Q: The target is a PTS sugar transporter from Brevibacterium, with this sequence: MDKAEQIVAGLGGADNIEDIEACITRLRVEITDGSQVDEAALKAAGAFGVVSQGEIVQVVVGPEADILVDDIKDLLP

The starting antibody Fv, numbered sequentially along each chain, is: VH: EVQLVQSGAEVKKPGASVKVSCKASGYTFTSHDIYWVRQAPGQGLEWIGEISPKMRVPNFNEKFKSRATLTVDTSTSTAYLELSSLRSEDTAVYYCARLSRSDYWGQGTLVTVSS VL: DIQMTQSPSSLSASVGDRVTITCKASQNIYDFVAWFQQKPGKAPKGLIYSANILFSGVPSRFSGSGSGTDFTLTISSLQPEDFATYYCQQLLEYPLTFGQGTKVEIK

The two are predicted to dock like this:
């Protein structure tokens, strides 16, 4: 699995992602069901950190955040 | 062209509140976060917090969390910083910014807190 | 909180000089550092992000290097318009802390 696919899986799959945006080094993701978010899987996919605040999850990924957002959007319905 | 235009200078007494506006133009407002930074006279930069206009969930420097409110109005493409229970040490220039591969900054809003 | 410590706090240099400013993080921040330039009375301006990538429109005389905890901003040939204060900022963890700043004066 490539990095974008691994991140989508760690976020609970494409159906669990309502929206996603990039900010310099992090992904900001609106999640349907926070219990499906697997922080360990996200870190294994290369995330440097994961911060949850309700149904918003921030995944710190580094300088390719905007490219990753585009790749992730291609995996969403 | 991308622009961030902030509200004018404010003079406040201790204990009051201030609300600084930051009107964005030249891009899709909901596509980027708005950062807030301040700078006391003769001092360095201090990060206050950020808000996603799309998700409306702010993240704050803990120092400000009890006194600061970050909001957006997507119909006017405007972000707001409100700071309550003002003290003399809150005297600073307050900046909004949109940071990505290109950065854009507001012109700054001087807030002076004095008796 | 991650502390960012810049050195020197100020320096004087001549037009054409190579200037080096350093920034140390209190813990590993990988390459999650940005550098900003601020001239008196103006908003900051981004120079470098991700340790070594230029913001759009920044002259190539500016460069960044480093990873982990030690980072460097270099101006290869100082110009009169480079008189300013320079700040590093870590972008890994909230709060997104700045260094204390380095004032560069042109002789």
């Amino acid at each position: 699995m490539d990095k974008a696919e691994q991140i989508v899986a760690g976020l609970g799959g494409a159906d669990n992602i309502e929206d996603i945006e990039a900010c310099i080094t992090r992904l900001r993701v609106e999640i349907t069901d926070g219990s499906q978010v697997d922080e360990a899987a996200l870190k294994a996919a290369g995330a440097f950190g994961v911060v949850s605040q309700g149904e918003i999850v921030q995944v710190v990924v580094g300088p390719e955040a905007d490219i990753l957002v585009d790749d992730i959007k291609d995996l969403l319905p | 062209e991308v622009q961030l235009v902030q509200s004018g200078a404010e003079v406040k007494k201790p204990g009051a509140s201030v609300k600084v506006s930051c009107k964005a133009s030249g891009y899709t407002f909901t596509s980027h976060d708005i950062y807030w930074v301040r700078q006391a006279p003769g001092q360095g930069l201090e990060w206050i917090g950020e808000i996603s206009p799309k998700m409306r969930v702010p993240n704050f420097n803990e120092k400000f969390k009890s006194r600061a409110t970050l909001t957006v109005d997507t119909s006017t493409s405007t972000a707001y910083l409100e700071l309550s229970s003002l003290r003399s040490e809150d005297t600073a220039v307050y900046y909004c910014a949109r940071l990505s591969r290109s950065d854009y900054w507001g012109q700054g809003t001087l807030v002076t807190v004095s008796s | 909180d991650i502390q960012m410590t810049q050195s020197p706090s100020s320096l004087s240099a001549s037009v054409g000089d190579r200037v080096t400013i350093t920034c140390k993080a209190s813990q590993n921040i990988y390459d999650f550092v940005a550098w900003f330039q601020q001239k008196p009375g103006k908003a900051p301006k981004g120079l470098i992000y991700s340790a070594n990538i230029l913001f759009s429109g920044v002259p190539s005389r500016f460069s960044g290097s480093g990873s982990g905890t030690d980072f460097t901003l270099t101006i290869s040939s100082l110009q009169p318009e480079d008189f300013a204060t320079y700040y590093c900022q870590q972008l890994l963890e909230y709060p997104l802390t700045f260094g204390q700043g380095t004032k560069v004066e042109i002789k």

A: All structures and binding outcomes here are model predictions, so experiments might show something different.

Q: What happens with VH p.Lys54Ile, VH p.Asn59Pro and VL p.Tyr30Phe together?

A: The calculation disfavors this mutant relative to the starting design. It removes a charge and an amide from CDR-H2 and a hydroxyl from CDR-L1. Neither design has a reliable placement on the target, so contacts cannot explain the result.

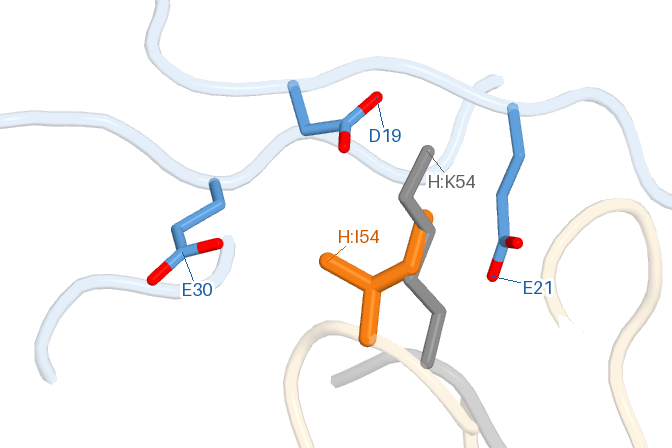
VH p.Lys54Ile is shown near target Asp19, Glu21 and Glu30, with the old side chain gray, the new one orange and target residues blue. Only one of the repeated predictions is pictured each time, with dashes for its possible hydrogen bonds; the text counts only contacts that most of the models share.

Q: How does VL p.Tyr94Lys fare?

A: It is also disfavored, and the starting design remains the current lead. A flexible cation replaces an aromatic ring in CDR-L3, but the binding geometry is too uncertain to interpret.

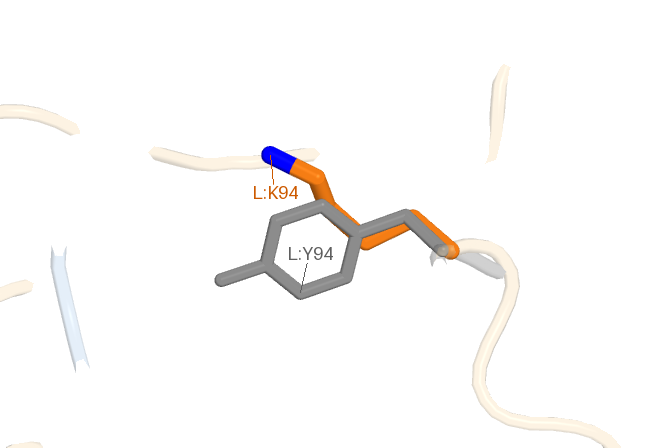
VL p.Tyr94Lys is shown with the old binder overlaid on the new pose and no target residue near enough to draw.

Q: What about VH p.Ser52Asp with VH p.Arg101Thr?

A: This pair is disfavored by the calculation. An acid added to CDR-H2 and a base removed from CDR-H3 make the binder more negative, though without a dependable pose the cause stays open.

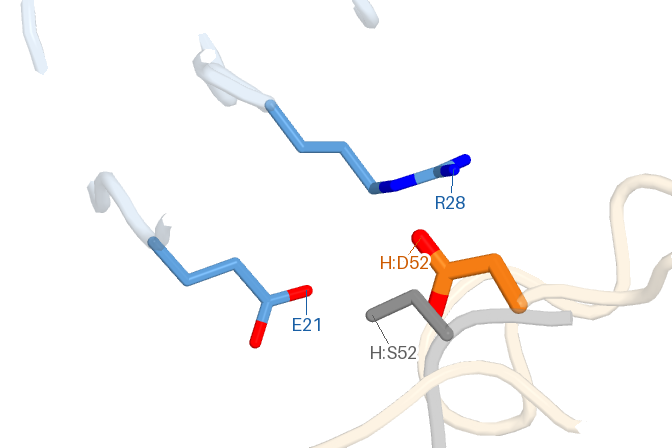
VH p.Ser52Asp is shown with target Glu21 and Arg28.

Q: And VH p.Asp33Glu with VH p.Val57Asn?

A: The calculation favors this mutant, which becomes the current lead. Where the starting design has no settled pose, this one has a defined interface. VH Glu33 in CDR-H1 lies against target Cys23 and forms a salt bridge with target Arg28, although the like charge of target Glu21 is close. VH Asn57 in CDR-H2 hydrogen-bonds to target Arg28 and Gln53 and rests on target Ile56. The longer acid may reach the arginine more easily, and the amide offers bonds that valine's side chain cannot, but neither substitution is tested alone.

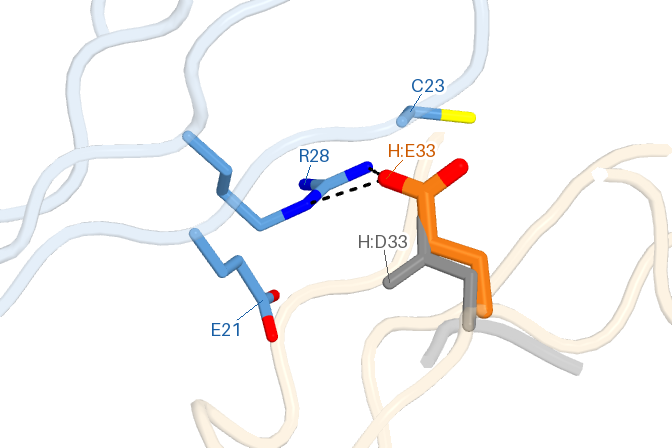
VH p.Asp33Glu is shown with target Glu21, Cys23 and Arg28.

Q: What does VL p.Tyr30Phe do by itself?

A: The calculation is indifferent to it, so the current lead keeps tyrosine. Either ring sits against target Phe48, suggesting that the hydroxyl adds little to this CDR-L1 contact.

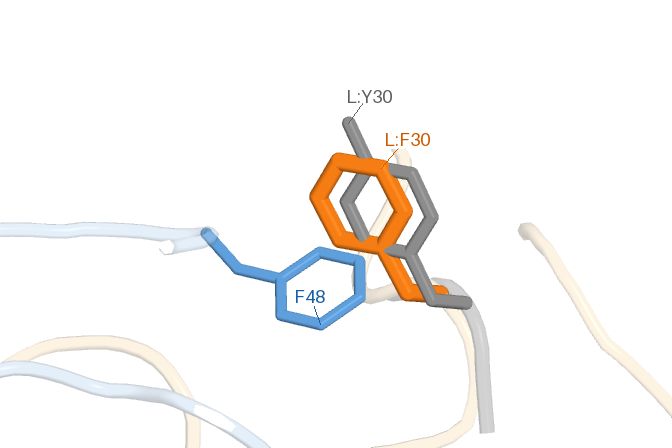
VL p.Tyr30Phe is shown with target Phe48.

Q: How about VH p.Ser52Gly with VH p.Asn57Val?

A: The mutant comes out about level with the current lead and is not kept. VH Ser52 hydrogen-bonds to target Glu21 and touches target Arg28, whereas glycine only grazes that glutamate. VH Val57 keeps the contact with target Ile56 and bonds to target Arg28 through the backbone, but loses the bond to target Gln53.

Elsewhere, backbone hydrogen bonds appear from VH Lys54 to target Glu21 and from VL Leu91 to target Thr25. Bonds from VH Asn59 to target Arg28 and from VH Arg101 to the backbone of target Pro63 disappear, so gains and losses may cancel. That valine can return hints that VH Glu33 matters more in the earlier gain, though the glycine clouds the comparison.

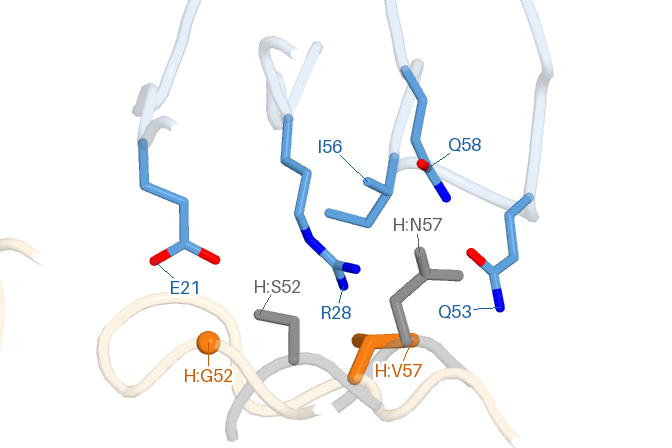
VH p.Asn57Val and VH p.Ser52Gly are shown with target Glu21, Arg28, Gln53, Ile56 and Gln58.

Q: What comes of VH p.Asn57Gln with VL p.Phe32His?

A: These substitutions are disfavored, and the current lead stays. In the lead, VH Asn57 bonds to target Arg28 and Gln53, while VL Phe32 in CDR-L1 covers target Thr25, Phe48, Val60 and Gly62. The mutant cannot be placed reliably. A longer amide might misalign those bonds, or polar histidine might suit that largely nonpolar patch poorly.

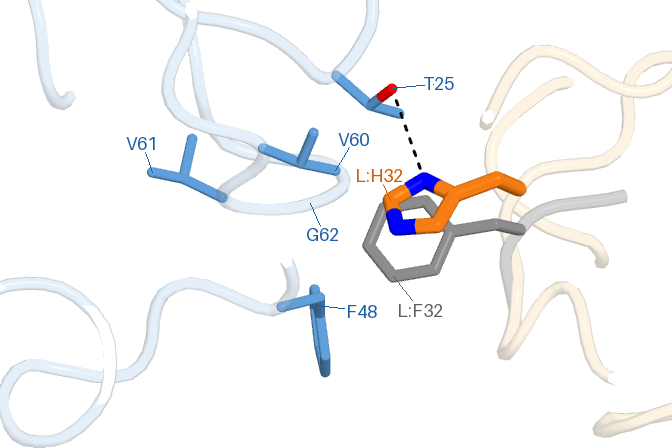
VL p.Phe32His is shown with target Thr25, Phe48, Val60, Val61 and Gly62.

Q: And VL p.Tyr30Leu with VL p.Leu92Trp?

A: The calculation strongly disfavors the pair. In the current lead, VL Tyr30 meets target Phe48 and VL Leu92 in CDR-L3 makes a backbone hydrogen bond to target Arg26; the mutant has no trustworthy pose. Bulky tryptophan may crowd the interface, or leucine may be a poor replacement for the ring.

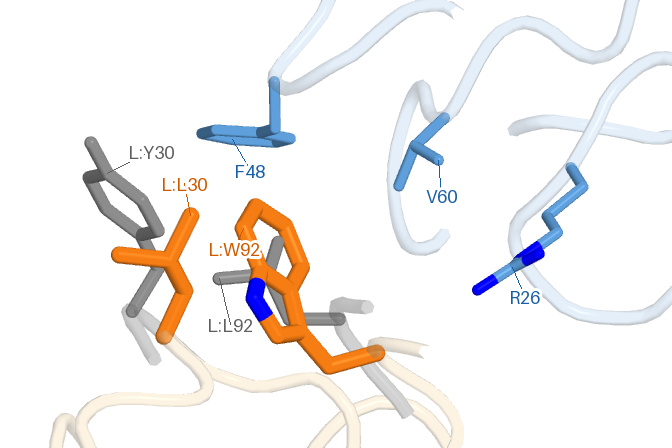
VL p.Leu92Trp and VL p.Tyr30Leu are shown with target Arg26, Phe48 and Val60.

Q: What is the result of VH p.Lys54Arg with VL p.Leu96Phe?

A: This mutant is favored by the calculation, and both substitutions enter the current lead. VH Arg54 preserves the lysine's salt bridge with target Asp19 and also lies along target Glu21. In CDR-L3, VL Phe96 presses against target Arg26, which leucine hardly reaches. The close approach of VH Glu33 to target Glu21 also disappears. Arginine's broad charged group plausibly suits this acidic strand, and aromatic rings often pair well with arginine, so either substitution could contribute.

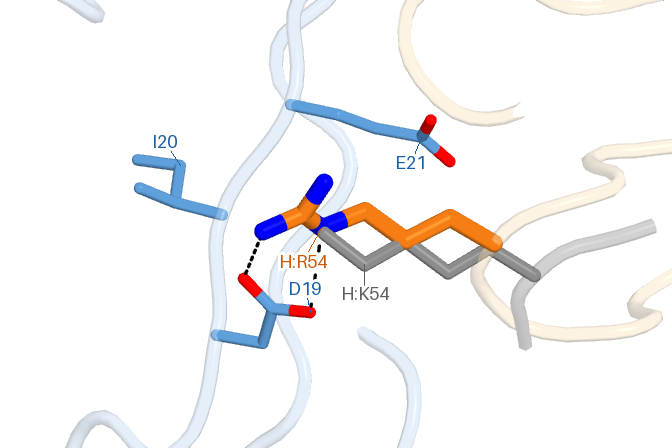
VH p.Lys54Arg is shown with target Asp19, Ile20 and Glu21.

Q: How does VL p.Asp31Ile compare?

A: It is favored and carried forward. The CDR-L1 aspartate has no consistent target contact, and isoleucine just brushes target Pro63, while VH Asn59 loses hydrogen bonds to target Arg28 and Gln58. These contacts do not readily explain the gain. Removing a charge beside a nonpolar surface is one possible reason.

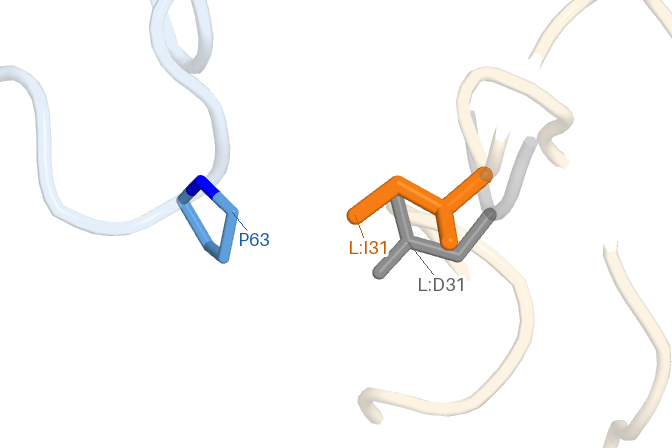
VL p.Asp31Ile is shown with target Pro63.

Q: What about VH p.Pro58Leu, VL p.Phe32Tyr and VL p.Tyr49Asn?

A: Together they are heavily disfavored, leaving the current lead unchanged. Proline and leucine at VH position 58 in CDR-H2 both skim target Gln53, and VL Tyr32 covers the same patch as phenylalanine. At framework position 49 of VL, asparagine gives up most of the tyrosine's contact with target Ile24.

VH Leu99 and VL Leu91 now meet that isoleucine, and VH Arg101 leans on target Asp66 while losing its bond to target Pro63. VH Ser52 loses its packing against target Arg28, as does VH Arg54 against target Glu21. The cost could come from the missing ring, a hydroxyl on a nonpolar patch or a loop loosened without proline.

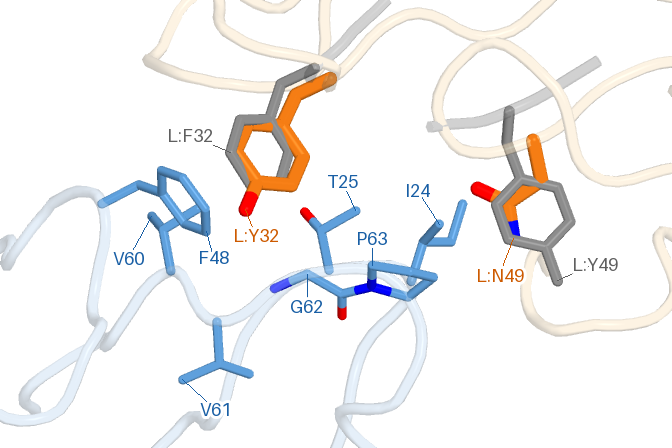
VL p.Phe32Tyr and VL p.Tyr49Asn are shown with target Ile24, Thr25, Phe48, Val60, Val61, Gly62 and Pro63.

Q: What does VL p.Tyr30Phe do in the current lead?

A: Once more it is neither favored nor disfavored, and tyrosine stays. The ring still meets target Phe48, and a lost contact between VL Phe55 and target Ile24 brings no evident penalty.

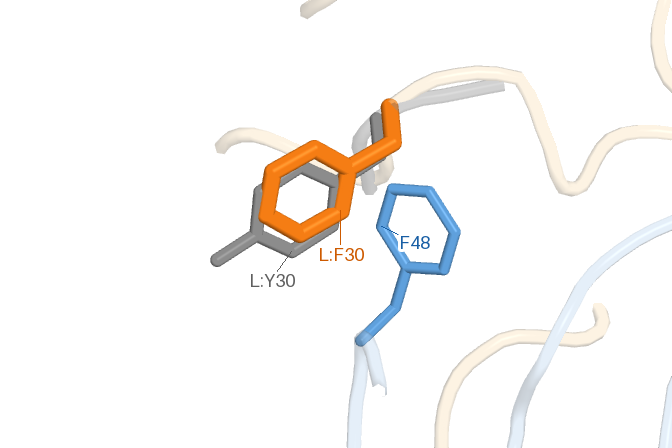
VL p.Tyr30Phe is shown beside target Phe48.

Q: And VL p.Phe32Tyr with VL p.Tyr94Glu?

A: The calculation disfavors this mutant by a wide margin. In the current lead, VL Phe32 covers the patch around target Phe48 and Val60, and VL Tyr94 both touches and hydrogen-bonds to target Gln58. The mutant's placement is uncertain. Both mutants carrying VL Tyr32 fare very poorly, which casts suspicion on its hydroxyl, but losing the ring at VL position 94 could also be responsible.

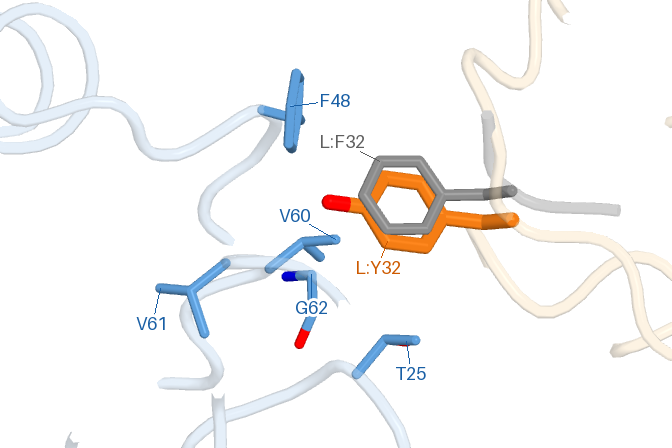
VL p.Phe32Tyr is shown with target Thr25, Phe48, Val60, Val61 and Gly62.

Q: What happens with VH p.Ser52Thr?

A: This single substitution is strongly disfavored, so serine stays. Threonine touches target Glu21 and Arg28 but lacks serine's hydrogen bond to the glutamate. Contacts of VH Arg54 with target Glu21 and VL Phe55 with target Ile24 vanish too. Since the glycine mutant also lacks that side-chain bond and holds level, crowding by the extra methyl group seems the likelier cause.

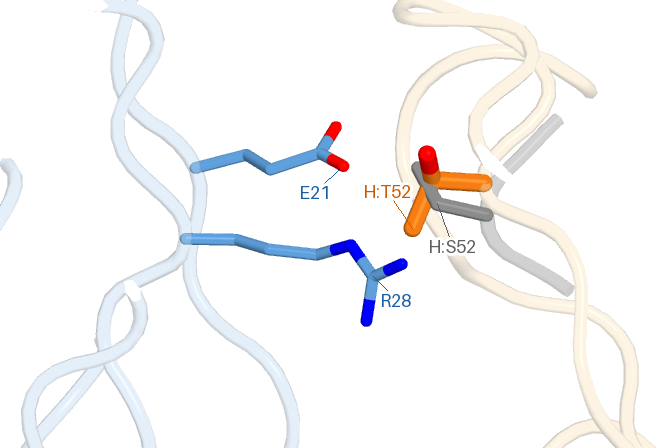
VH p.Ser52Thr is shown with target Glu21 and Arg28.

Q: How do VH p.Ser31Asp, VH p.Asp103Ser and VL p.Phe32Ile fare?

A: The calculation favors the combination, making it the current lead. VH Asp31 in CDR-H1 lightly touches target Glu21, where serine has no lasting contact. Neither residue at VH position 103 in CDR-H3 steadily engages the target. VL Ile32 keeps the contacts with target Phe48 and Val60 but gives up target Thr25 and Gly62. VL Leu92 gains contact with target Val60, and VH Arg101 loses its bond to target Pro63.

A smaller nonpolar side chain may let VL settle more snugly, but the contacts offer no clear explanation, and no single substitution can take the credit.

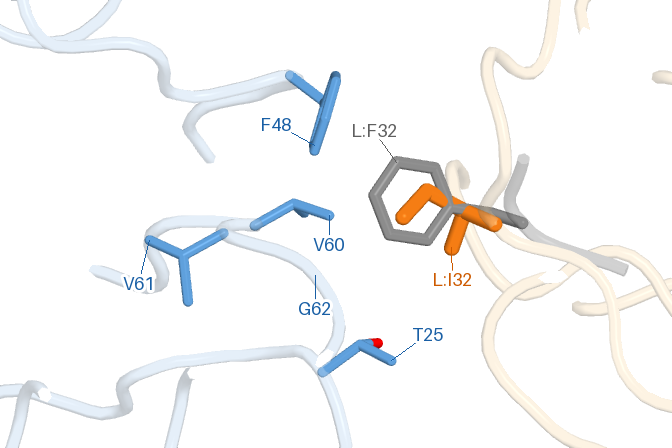
VL p.Phe32Ile is shown with target Thr25, Phe48, Val60, Val61 and Gly62.

Q: Which design is best overall?

A: That last mutant is, with a confidently predicted interface, and the calculation favors it greatly over the start. In VH it carries p.Ser31Asp, p.Asp33Glu, p.Lys54Arg, p.Val57Asn and p.Asp103Ser, and in VL p.Asp31Ile, p.Phe32Ile and p.Leu96Phe.

Its sequence is: VH: EVQLVQSGAEVKKPGASVKVSCKASGYTFTDHEIYWVRQAPGQGLEWIGEISPRMRNPNFNEKFKSRATLTVDTSTSTAYLELSSLRSEDTAVYYCARLSRSSYWGQGTLVTVSS VL: DIQMTQSPSSLSASVGDRVTITCKASQNIYIIVAWFQQKPGKAPKGLIYSANILFSGVPSRFSGSGSGTDFTLTISSLQPEDFATYYCQQLLEYPFTFGQGTKVEIK

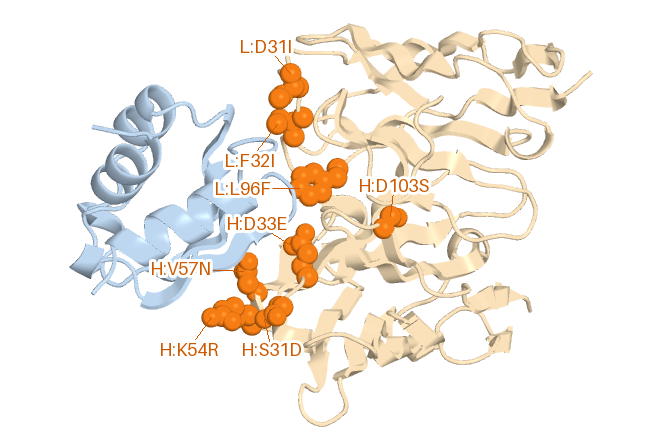
The whole final complex is shown with the target pale blue, the binder pale orange and side chains that differ from the start as orange spheres.

Q: What does this target want from a binder?

A: The predictions favor complementary charges from VH. Glutamates at VH positions 33 and 50 pair with target Arg26 and Arg28, VH Arg101 pairs with target Asp66, and VH Arg54 pairs with target Asp19 despite nearby target Lys73. A small serine at VH position 52 bonds to target Glu21, VH Met55 spreads across the neighbouring strands, and VH Asn57 bonds to target Arg28, although valine appears tolerable there.

From VL, they favor nonpolar and aromatic side chains. Target Phe48 takes either tyrosine or phenylalanine at VL position 30, while VL Ile32 and Leu92 cover it and target Val60. Isoleucine is preferred to aspartate at VL position 31. VL Tyr49 and Phe55 meet target Ile24, VL Phe96 lies against target Arg26, and VL Tyr94 bonds to target Arg26 and Gln58.

The clearest things to avoid in these predictions are threonine at VH position 52 and lysine at VL position 94. Tyrosine or histidine at VL position 32, tryptophan at VL position 92 and asparagine at VL position 49 also look risky, though each appears only alongside other substitutions.